Reshaping an antibody against a PPC domain-containing protein

The target was a PPC domain-containing protein from Bdellovibrionota: MEWTTVENGDCLIRMNKDQEIMTALTQWAIDNGHSAGSFQAIGALKEAELGYYHLHSQTYDKKVFKDEMELISLHGNLSLVDGKPFVHIHVSLGDAEFKVWGGHLFNGKVAVTCEIFFRPFKANVYREFNPDIGLKHLCFIHNNR

The starting binder was an antibody Fv: VH: QVQLVQSGAEVKKPGSSVKVSCKASGGTISDDRISWVRQAPGQGLEWMGWIIINEGNANYAQKFQGRVIITADESSNTAYMELNSLKSEDTAVYYCAKDLTIIEGGIIRTGPYGFDIWGQGTMVTVSS VL: DIVLTQTPLSLPVSLGDQASISCRSSQSLLDSYGNTYLHWYLQKPGQSPKLLIYKVSNRASGVPDRFSGSGSGTDFTLKISRVEAEDLGVYFCSQYLKGGKYTFGAGTKLELK

Backbone model:
């Protein structure tokens, strides 16, 4: 993939065919020293695994898509889990009949390109496991003391 | 077909710790919730906790909170259960088990559907 | 904590008999989404438990149709229409209602008269 930093510190990223979004963004954040921020993207995927979380059972239902799909929207954030960058993403995917499928992104393989915007935060944002919900939730370090 | 293979039997002294392994073969369990269940000789089944291997998140039964540590190594497809401060009452067979996964209408459903795959069990004997 | 009470604790049978095992919950297992996560296992001597019935009435893969489960709310039943020698062992019910936590009944031993 290729990327550039614009004057305000925001990043524009082009991800190439056959790259996997979650792995590539995680490694990119490690390589560039990013610990917090937000993602937005458009593009095309040829494989995606989406999830729907059931709070009562604390489990995901999953659906695998192996057709080429429009990545209509990607929204996510970067935070720390055990001191390491962690990427959390939800997507909307358009199929060839213009139906939309969405959910939590477990993995997504790029079909053509994905164009990703990253806004870094200068904040200490991390995640800890919350057994009441069965997920790692966002935690904040407040400067108010 | 996924199989769960556990480490061998152990004899331990009171106050020590034991770590039992549970390795999947014939498939991957990286997304699966793996539970640990024990059975004292002649007694019933007792759920201890679970882990999701690729996330490393663990949940524990209140009785074992603070004494049990459940961990995973995704690269080796292995879950571990460590029980600390062993007492004679901890003498039991320790099982790992996986919840049933249901595939329905192209959707992979996971949940508390019951344990359909069990390890062979690991006997842990705590004696002075 | 949710307590599962199994009756009887021991059930002597002859081969070919019909058998019926009860599991009673200390509170309703009907969750707010309309699911009931009550399951049945068989543990044969010297073996790991085997899932027989999940979600009250669904037979697990490879389980003969002589096994059936029924019930709702607090009262659940496992039935065996014709007991075979391979059915001998200890039967456990289990539950999940919420909070990521499971419990088991104490077991019912199915044994020859």
């Amino acid at each position: 993939m290729e990327w550039t930093t614009v004057e305000n510190g925001d990043c524009l990223i082009r991800m190439n065919k056959d790259q996997e979004i979650m792995t590539a963004l995680t490694q990119w954040a490690i390589d560039n020293g990013h610990s917090a921020g937000s993602f937005q993207a458009i593009g095309a995927l040829k494989e995606a695994e989406l999830g729907y979380y059931h709070l009562h059972s604390q489990t995901y239902d999953k659906k695998v898509f192996k057709d080429e799909m429009e990545l209509i929207s990607l929204h996510g954030n970067l935070s720390l889990v055990d001191g390491k960058p962690f990427v959390h993403i939800h997507v909307s995917l358009g199929d060839a009949e213009f139906k939309v499928w969405g959910g939590h992104l477990f993995n997504g393989k790029v079909a053509v390109t994905c164009e990703i915007f990253f806004r870094p935060f200068k904040a200490n944002v991390y995640r800890e496991f919350n057994p009441d919900i069965g997920l790692k939730h966002l935690c904040f370090i407040h400067n108010n003391r | 077909q996924v199989q769960l293979v556990q480490s061998g039997a152990e004899v331990k002294k009171p106050g020590s710790s034991v770590k039992v392994s549970c390795k999947a073969s014939g498939g991957t369990i990286s997304d699966d919730r793996i539970s640990w269940v024990r059975q004292a000789p002649g007694q019933g089944l007792e759920w201890m906790g679970w882990i999701i291997i690729n996330e490393g998140n663990a949940n524990y039964a209140q009785k074992f909170q603070g004494r049990v540590i459940i961990t995973a190594d995704e690269s080796s497809n292995t879950a571990y259960m460590e029980l600390n401060s062993l007492k004679s009452e901890d003498t039991a067979v320790y099982y790992c088990a996986k919840d049933l996964t249901i595939i329905e209408g192209g959707i992979i459903r996971t949940g508390p559907y019951g344990f359909d795959i069990w390890g062979q069990g690991t006997m842990v004997t705590v004696s002075s | 904590d949710i307590v599962l009470t199994q009756t009887p604790l021991s059930l002597p049978v002859s081969l070919g008999d019909q058998a019926s095992i009860s599991c009673r919950s200390s509170q309703s297992l009907l969750d707010s989404y309309g699911n009931t996560y009550l399951h049945w296992y068989l543990q044969k001597p010297g073996q790991s438990p085997k899932l027989l019935i999940y979600k009250v009435s669904n037979r697990a893969s490879g389980v003969p149709d002589r096994f059936s489960g029924s019930g709702s709310g607090t009262d659940f039943t496992l039935k065996i229409s014709r007991v075979e020698a391979e059915d001998l062992g200890v039967y456990f019910c289990s539950q999940y209602l919420k909070g990521g936590k499971y419990t088991f009944g104490a077991g019912t031993k199915l044994e020859l008269k």

I will prefix heavy-chain residues with H: and light-chain residues with L:, numbering each chain sequentially rather than by an antibody scheme. Unprefixed residues are the target's. Nothing here was measured: the structures were modelled, and each outcome was inferred from the predicted interface.

The site centred on a loop bearing His56 and Ser57 and the strand from Gln58 to Lys63, with Phe129 and Lys136 nearby. At the start, CDR-H3 ran along that strand, the light chain gathered around His56, and CDR-H2 reached Phe129 and Lys136. Each trial altered the best design so far, the incumbent.

Trial 1. We begin with H:A58I and H:P112F. The alanine grazed Phe129, and the proline rested against Ser57. The pair ranked far worse, and the binder could no longer be placed reliably. Added bulk may have been the trouble, but there were no trustworthy contacts to inspect.

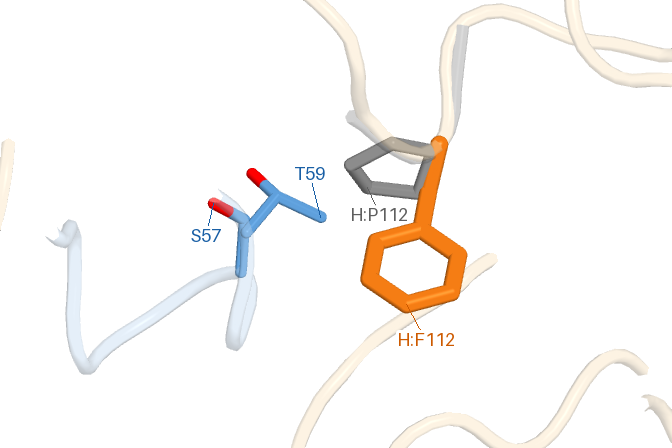
H:P112F near Ser57 and Thr59, with the old side chain gray, the new one orange and target residues blue. Each close-up shows one of several predicted models, with close polar atoms joined by dashes; a bond that most other predictions lack is treated as absent in the text.

Trial 2. H:G111F replaced a glycine that brushed Thr59, while L:L97G replaced a leucine whose backbone hydrogen-bonded to His56. The modelled interaction got weaker. The phenylalanine reached His54, and new contacts formed with Lys63 and His56, but L:Gly97 lost touch and hydrogen bonds to Tyr60 and Lys136 disappeared. Perhaps the ring displaced its loop.

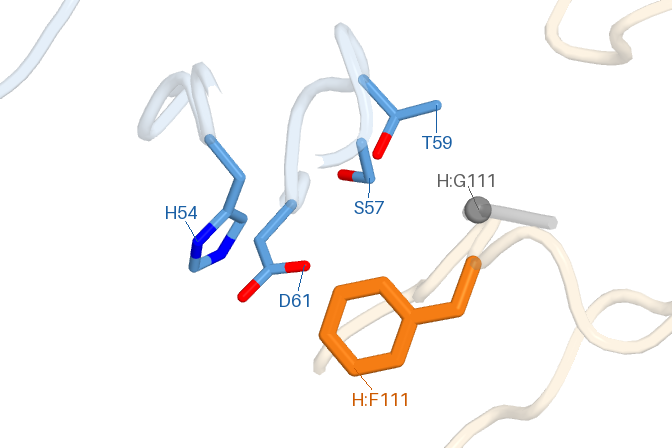
H:G111F among His54, Ser57, Thr59 and Asp61.

Trial 3. Next came H:T110V, H:P112I and L:L97Q. The threonine hydrogen-bonded to Thr59 and Tyr60, the proline met Ser57, and the leucine's backbone bonded to His56. This was a predicted loss. The isoleucine still met Ser57, but the valine and glutamine kept only glancing contacts, so the missing hydrogen bonds were a plausible cause.

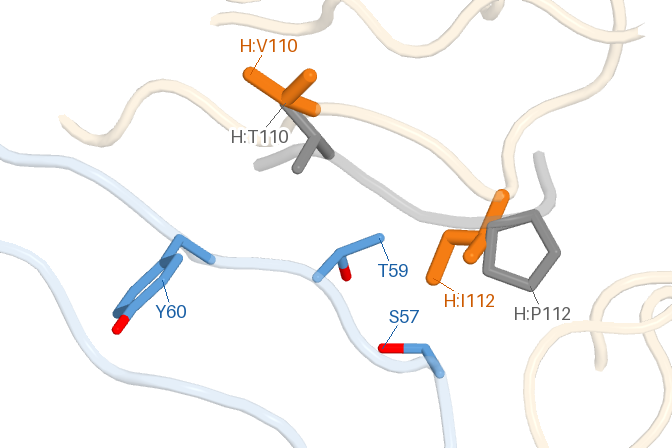
H:T110V and H:P112I beside Ser57, Thr59 and Tyr60.

Trial 4. H:D31F changed an aspartate that formed a salt bridge with Lys62, close to the like-charged Glu49. H:E55R changed a glutamate whose backbone bonded to Lys136. Together they were predicted to be very harmful, leaving no dependable model of the complex. Removing acids and adding a base near these lysines probably made a poor electrostatic match.

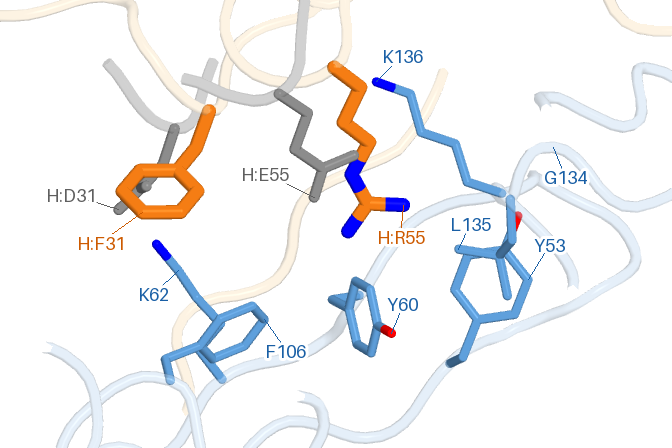
H:E55R and H:D31F with target residues including Lys62, Phe106 and Lys136.

Trial 5. H:E55Y revisited that glutamate by Lys136, alongside H:R109K, at an arginine salt-bridged to Asp61. The combination was predicted to be harmless, without improving on the incumbent. The tyrosine kept the backbone bond and leaned on Phe106, while the lysine touched Asp61 without the bridge. H:Arg33 gained a bond to Gln58 and L:Asp31 lost its bond to His56, so the effects may have cancelled.

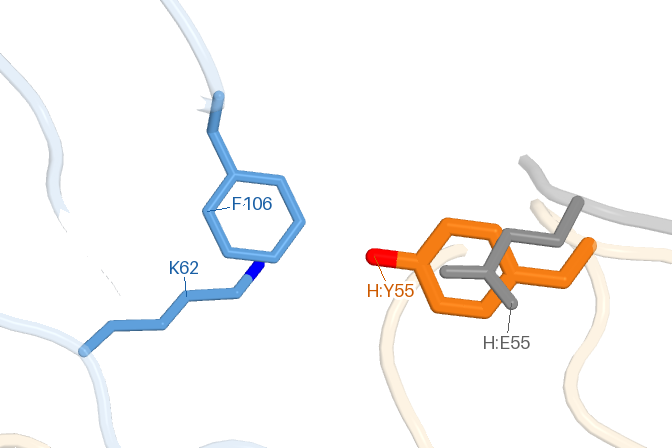
H:E55Y near Lys62 and Phe106.

Trial 6. H:G105W replaced a glycine skimming Lys63, and H:T110L replaced the threonine bonded to Thr59 and Tyr60. The ranking hardly moved, and the incumbent stayed. The tryptophan found little to hold, and L:Asp31 again lost its His56 bond. The leucine made a backbone-to-backbone bond with Tyr60 and lay against Lys62, possibly compensating for the threonine.

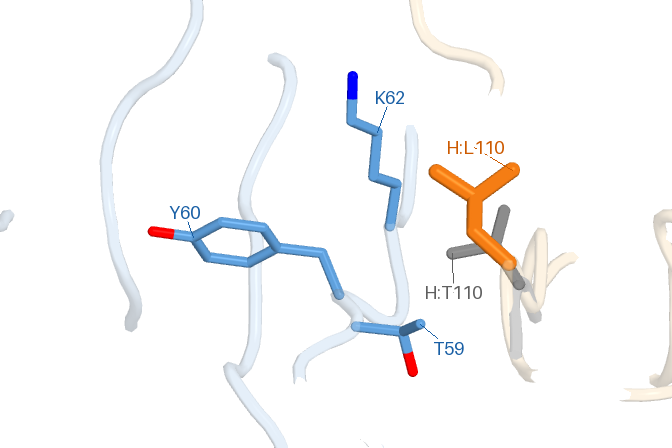
H:T110L beside Thr59, Tyr60 and Lys62.

Trial 7. H:G106A, H:I108L and H:T110V all fell in CDR-H3. The glycine brushed Lys62 and Lys63, the isoleucine lay against Lys62 and paired with its backbone, and the threonine bonded to Thr59 and Tyr60. The design ranked worse. The alanine nestled against Lys63 and the leucine kept the backbone pairing, but the bonds to Tyr60 and Lys136 went, which may have outweighed the added packing.

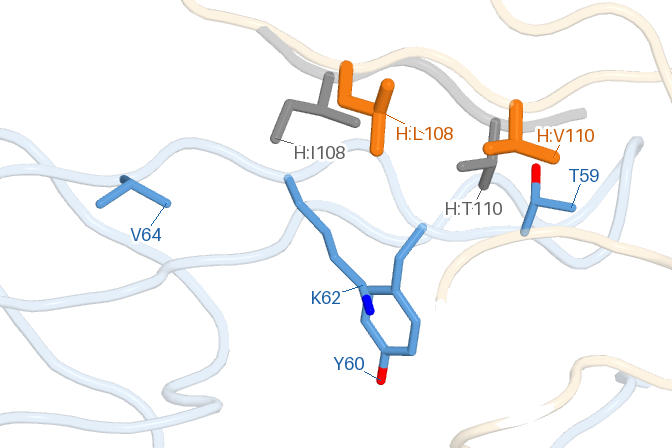
H:I108L and H:T110V along Thr59, Tyr60, Lys62 and Val64.

Trial 8. H:R33H replaced an arginine bonded to the Ser57 backbone, and H:I108V shortened the isoleucine paired with Lys62. The result was a predicted gain, and the new incumbent. The histidine sat against Gln58 and bonded to its backbone; the valine preserved the Lys62 pairing. Although L:Asp31 lost its His56 bond, the compact ring may have suited the strand better than a long arginine.

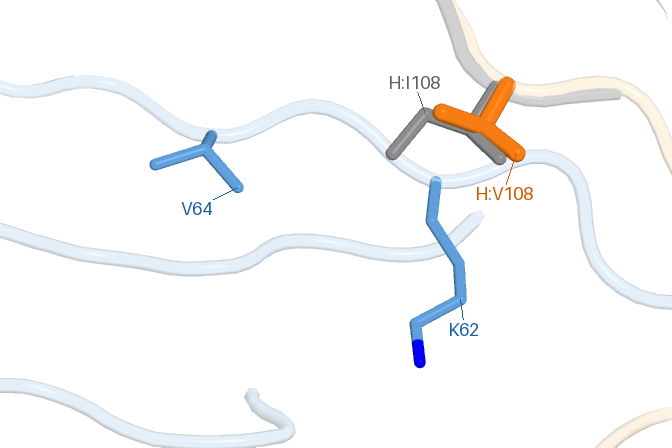
H:I108V next to Lys62 and Val64.

Trial 9. H:P112N, L:D31G and L:Y33F altered the proline against Ser57, an aspartate now only grazing His56, and a tyrosine resting on His56. Predicted binding weakened. The asparagine still met Ser57, but both light-chain positions let go, and L:Tyr37 lost a hydrogen bond to His56. Stripping polar groups from around that histidine was a likely cost.

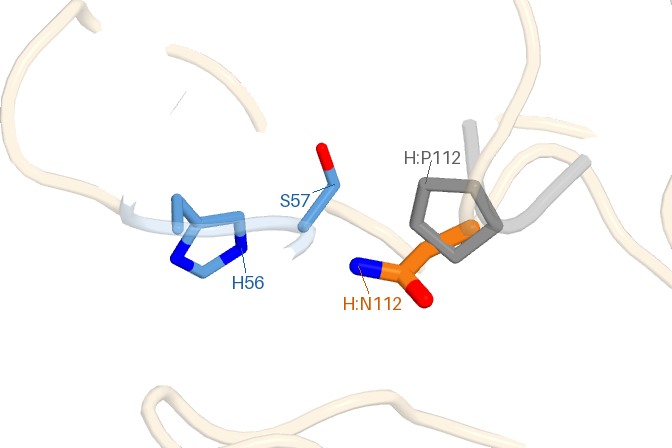
H:P112N by His56 and Ser57.

Trial 10. H:G111D changed the glycine skimming Ser57 and Thr59. L:Y96R changed a tyrosine that touched His56 and Ser57 and bonded to the His56 backbone. The predicted loss was large. Both newcomers made hydrogen bonds, the aspartate to Ser57 and Thr59 and the arginine to Ser57. However, the aspartate sat near Asp61, H:Asp31 approached Glu49, and the arginine left His56. Repulsion and lost packing may both have contributed.

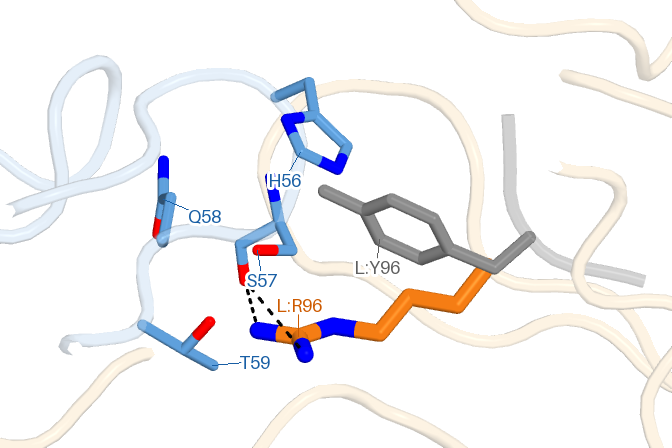
L:Y96R facing His56, Ser57, Gln58 and Thr59.

Trial 11. H:R109K returned, at the arginine bridged to Asp61, with H:T110S, at the threonine bonded to Thr59 and Tyr60. The modelled interaction got stronger, and both changes were kept. The lysine lay against Asp61 without a salt bridge. The serine sat against Thr59, and its backbone bonded to Thr59 and Asp61, suggesting that the loop had settled more comfortably on the strand.

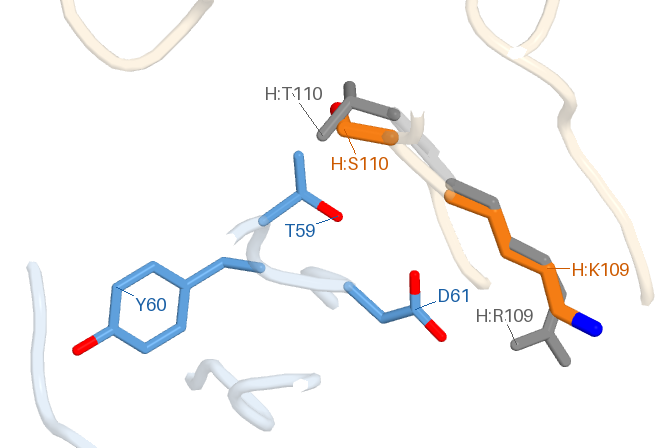
H:T110S and H:R109K along Thr59, Tyr60 and Asp61.

Trial 12. H:N57G removed a side chain lying against Phe129 and Lys136. With it came H:G105E, at the glycine skimming Lys63, and L:Y33Q, at the tyrosine on His56. The set was predicted to be helpful and became the incumbent. The new glycine and glutamate made only faint contacts, and the glutamine still met His56. H:Glu55 gained a bond to the Lys136 backbone, perhaps using room the asparagine had vacated.

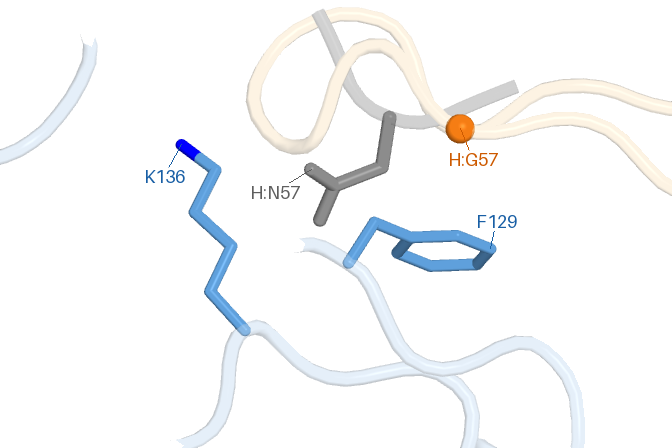
H:N57G opposite Phe129 and Lys136.

Trial 13. H:G57L changed that new glycine near Phe129, and L:Y37F changed a tyrosine lightly touching His56. This ranked far worse. The leucine filled the space against Phe129 and Lys136, but H:Glu55 lost its new bond, H:His33 came off Thr59, and the phenylalanine left His56. Crowding in CDR-H2 was one possible reason.

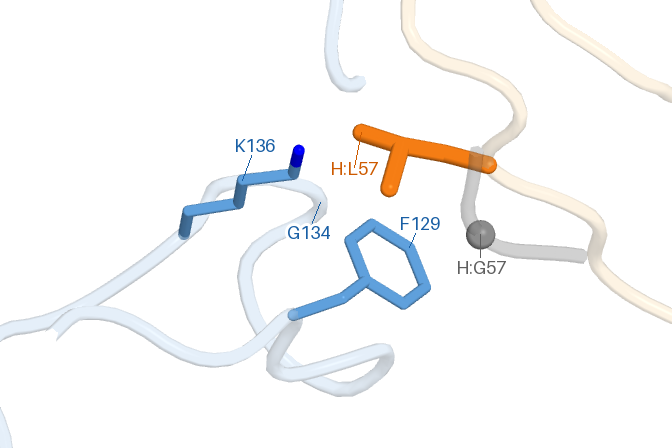
H:G57L by Phe129, Gly134 and Lys136.

Trial 14. L:Y37F was tried again, at the edge of His56, with L:Y96N, at the tyrosine holding His56 and Ser57. The outcome was a predicted loss. Neither replacement kept a stable contact, L:Gln33 slipped off His56, and contacts with Thr59 and Lys136 were lost. New bonds to the Pro131 and His56 backbones apparently could not make up for that.

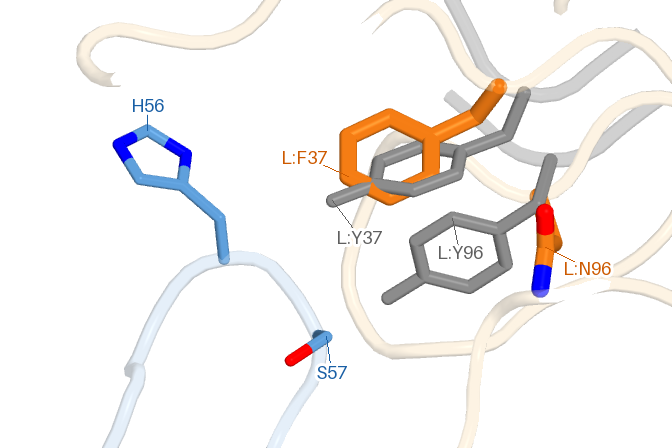
L:Y96N and L:Y37F around His56 and Ser57.

Trial 15. H:G111V and L:G99F replaced glycines that brushed Thr59 and His56, respectively. The pair was predicted to be harmful. The phenylalanine reached Gln58 and H:Lys109 bridged to Asp61, but the valine made no lasting contact and H:Ser110 lost its Thr59 bond. As in the earlier trials at H:Gly111, a side chain there may have disturbed the loop.

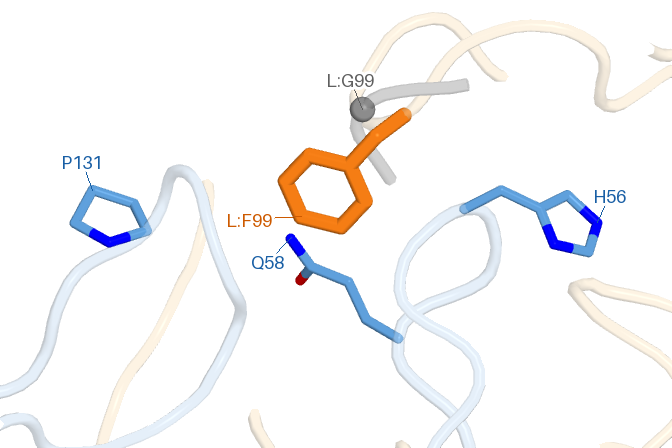
L:G99F near His56, Gln58 and Pro131.

Trial 16. H:V108N changed the valine paired with Lys62, and L:Y37H the tyrosine grazing His56. The modelled interaction weakened. The asparagine kept the pairing and the histidine lost touch, while contacts appeared elsewhere with Gly134 and Lys63. These shifts did not clearly explain the result.

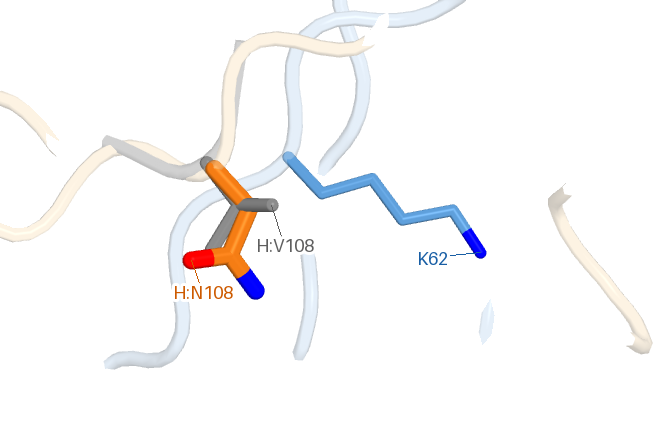
H:V108N beside Lys62.

Trial 17. H:V108I, H:K109R and L:Q33Y restored starting residues at positions contacting Lys62, Asp61 and His56, respectively. The design ranked worse. All those contacts survived, and the arginine even recovered its salt bridge, so the contacts offered no explanation.

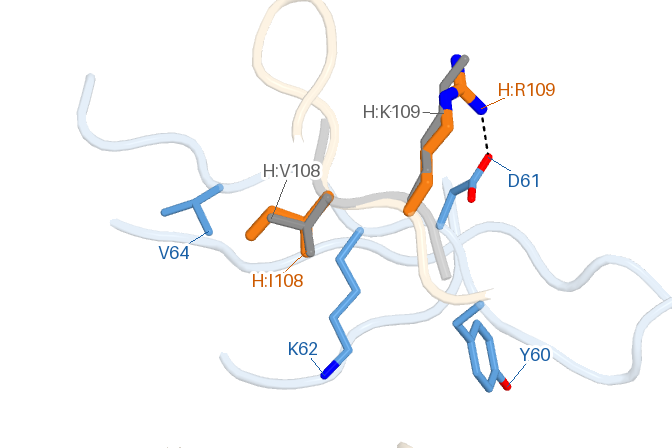
H:V108I and H:K109R along Tyr60, Asp61, Lys62 and Val64.

The best design therefore came from trial 12. It carried H:R33H, H:N57G, H:G105E, H:I108V, H:R109K, H:T110S and L:Y33Q, and ranked far better than the start, with a confidently predicted interface.

Its sequence was: VH: QVQLVQSGAEVKKPGSSVKVSCKASGGTISDDHISWVRQAPGQGLEWMGWIIINEGGANYAQKFQGRVIITADESSNTAYMELNSLKSEDTAVYYCAKDLTIIEEGIVKSGPYGFDIWGQGTMVTVSS VL: DIVLTQTPLSLPVSLGDQASISCRSSQSLLDSQGNTYLHWYLQKPGQSPKLLIYKVSNRASGVPDRFSGSGSGTDFTLKISRVEAEDLGVYFCSQYLKGGKYTFGAGTKLELK

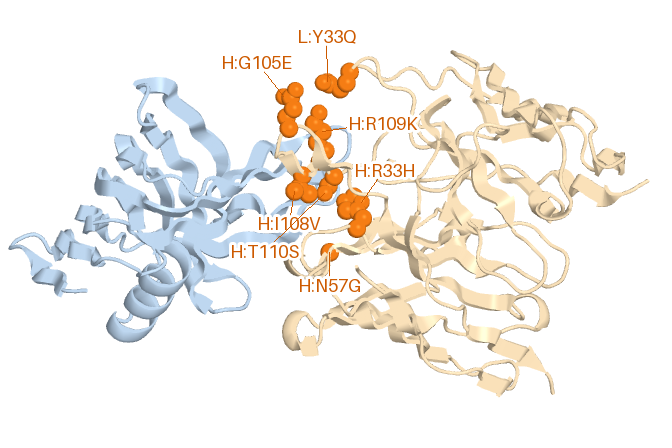
The final complex, with the target pale blue, the binder pale orange and the changed side chains as orange spheres.

So what did this target want? Changes always came in groups, so credit to any single residue remains an inference. Along the strand from Thr59 to Lys63, the predictions favored backbone hydrogen bonds from compact H:Val108 and H:Ser110, with H:Ile107 and H:Lys109 covering Asp61, where a salt bridge was dispensable. They favored the acid H:Asp31 facing Lys62, and the ring of H:His33 at Gln58 and Thr59. Around His56 and Ser57, they favored H:Pro112 and side chains able to hydrogen-bond: L:Tyr96, L:Gln33 and L:Tyr37. At Phe129, Leu135 and Lys136, they favored H:Glu55 with a space-saving H:Gly57 nearby.

The predictions argued against any of the side chains tried at H:Gly111, bulk at H:Gly57, like charges close together, and loosening the light chain's hold on His56.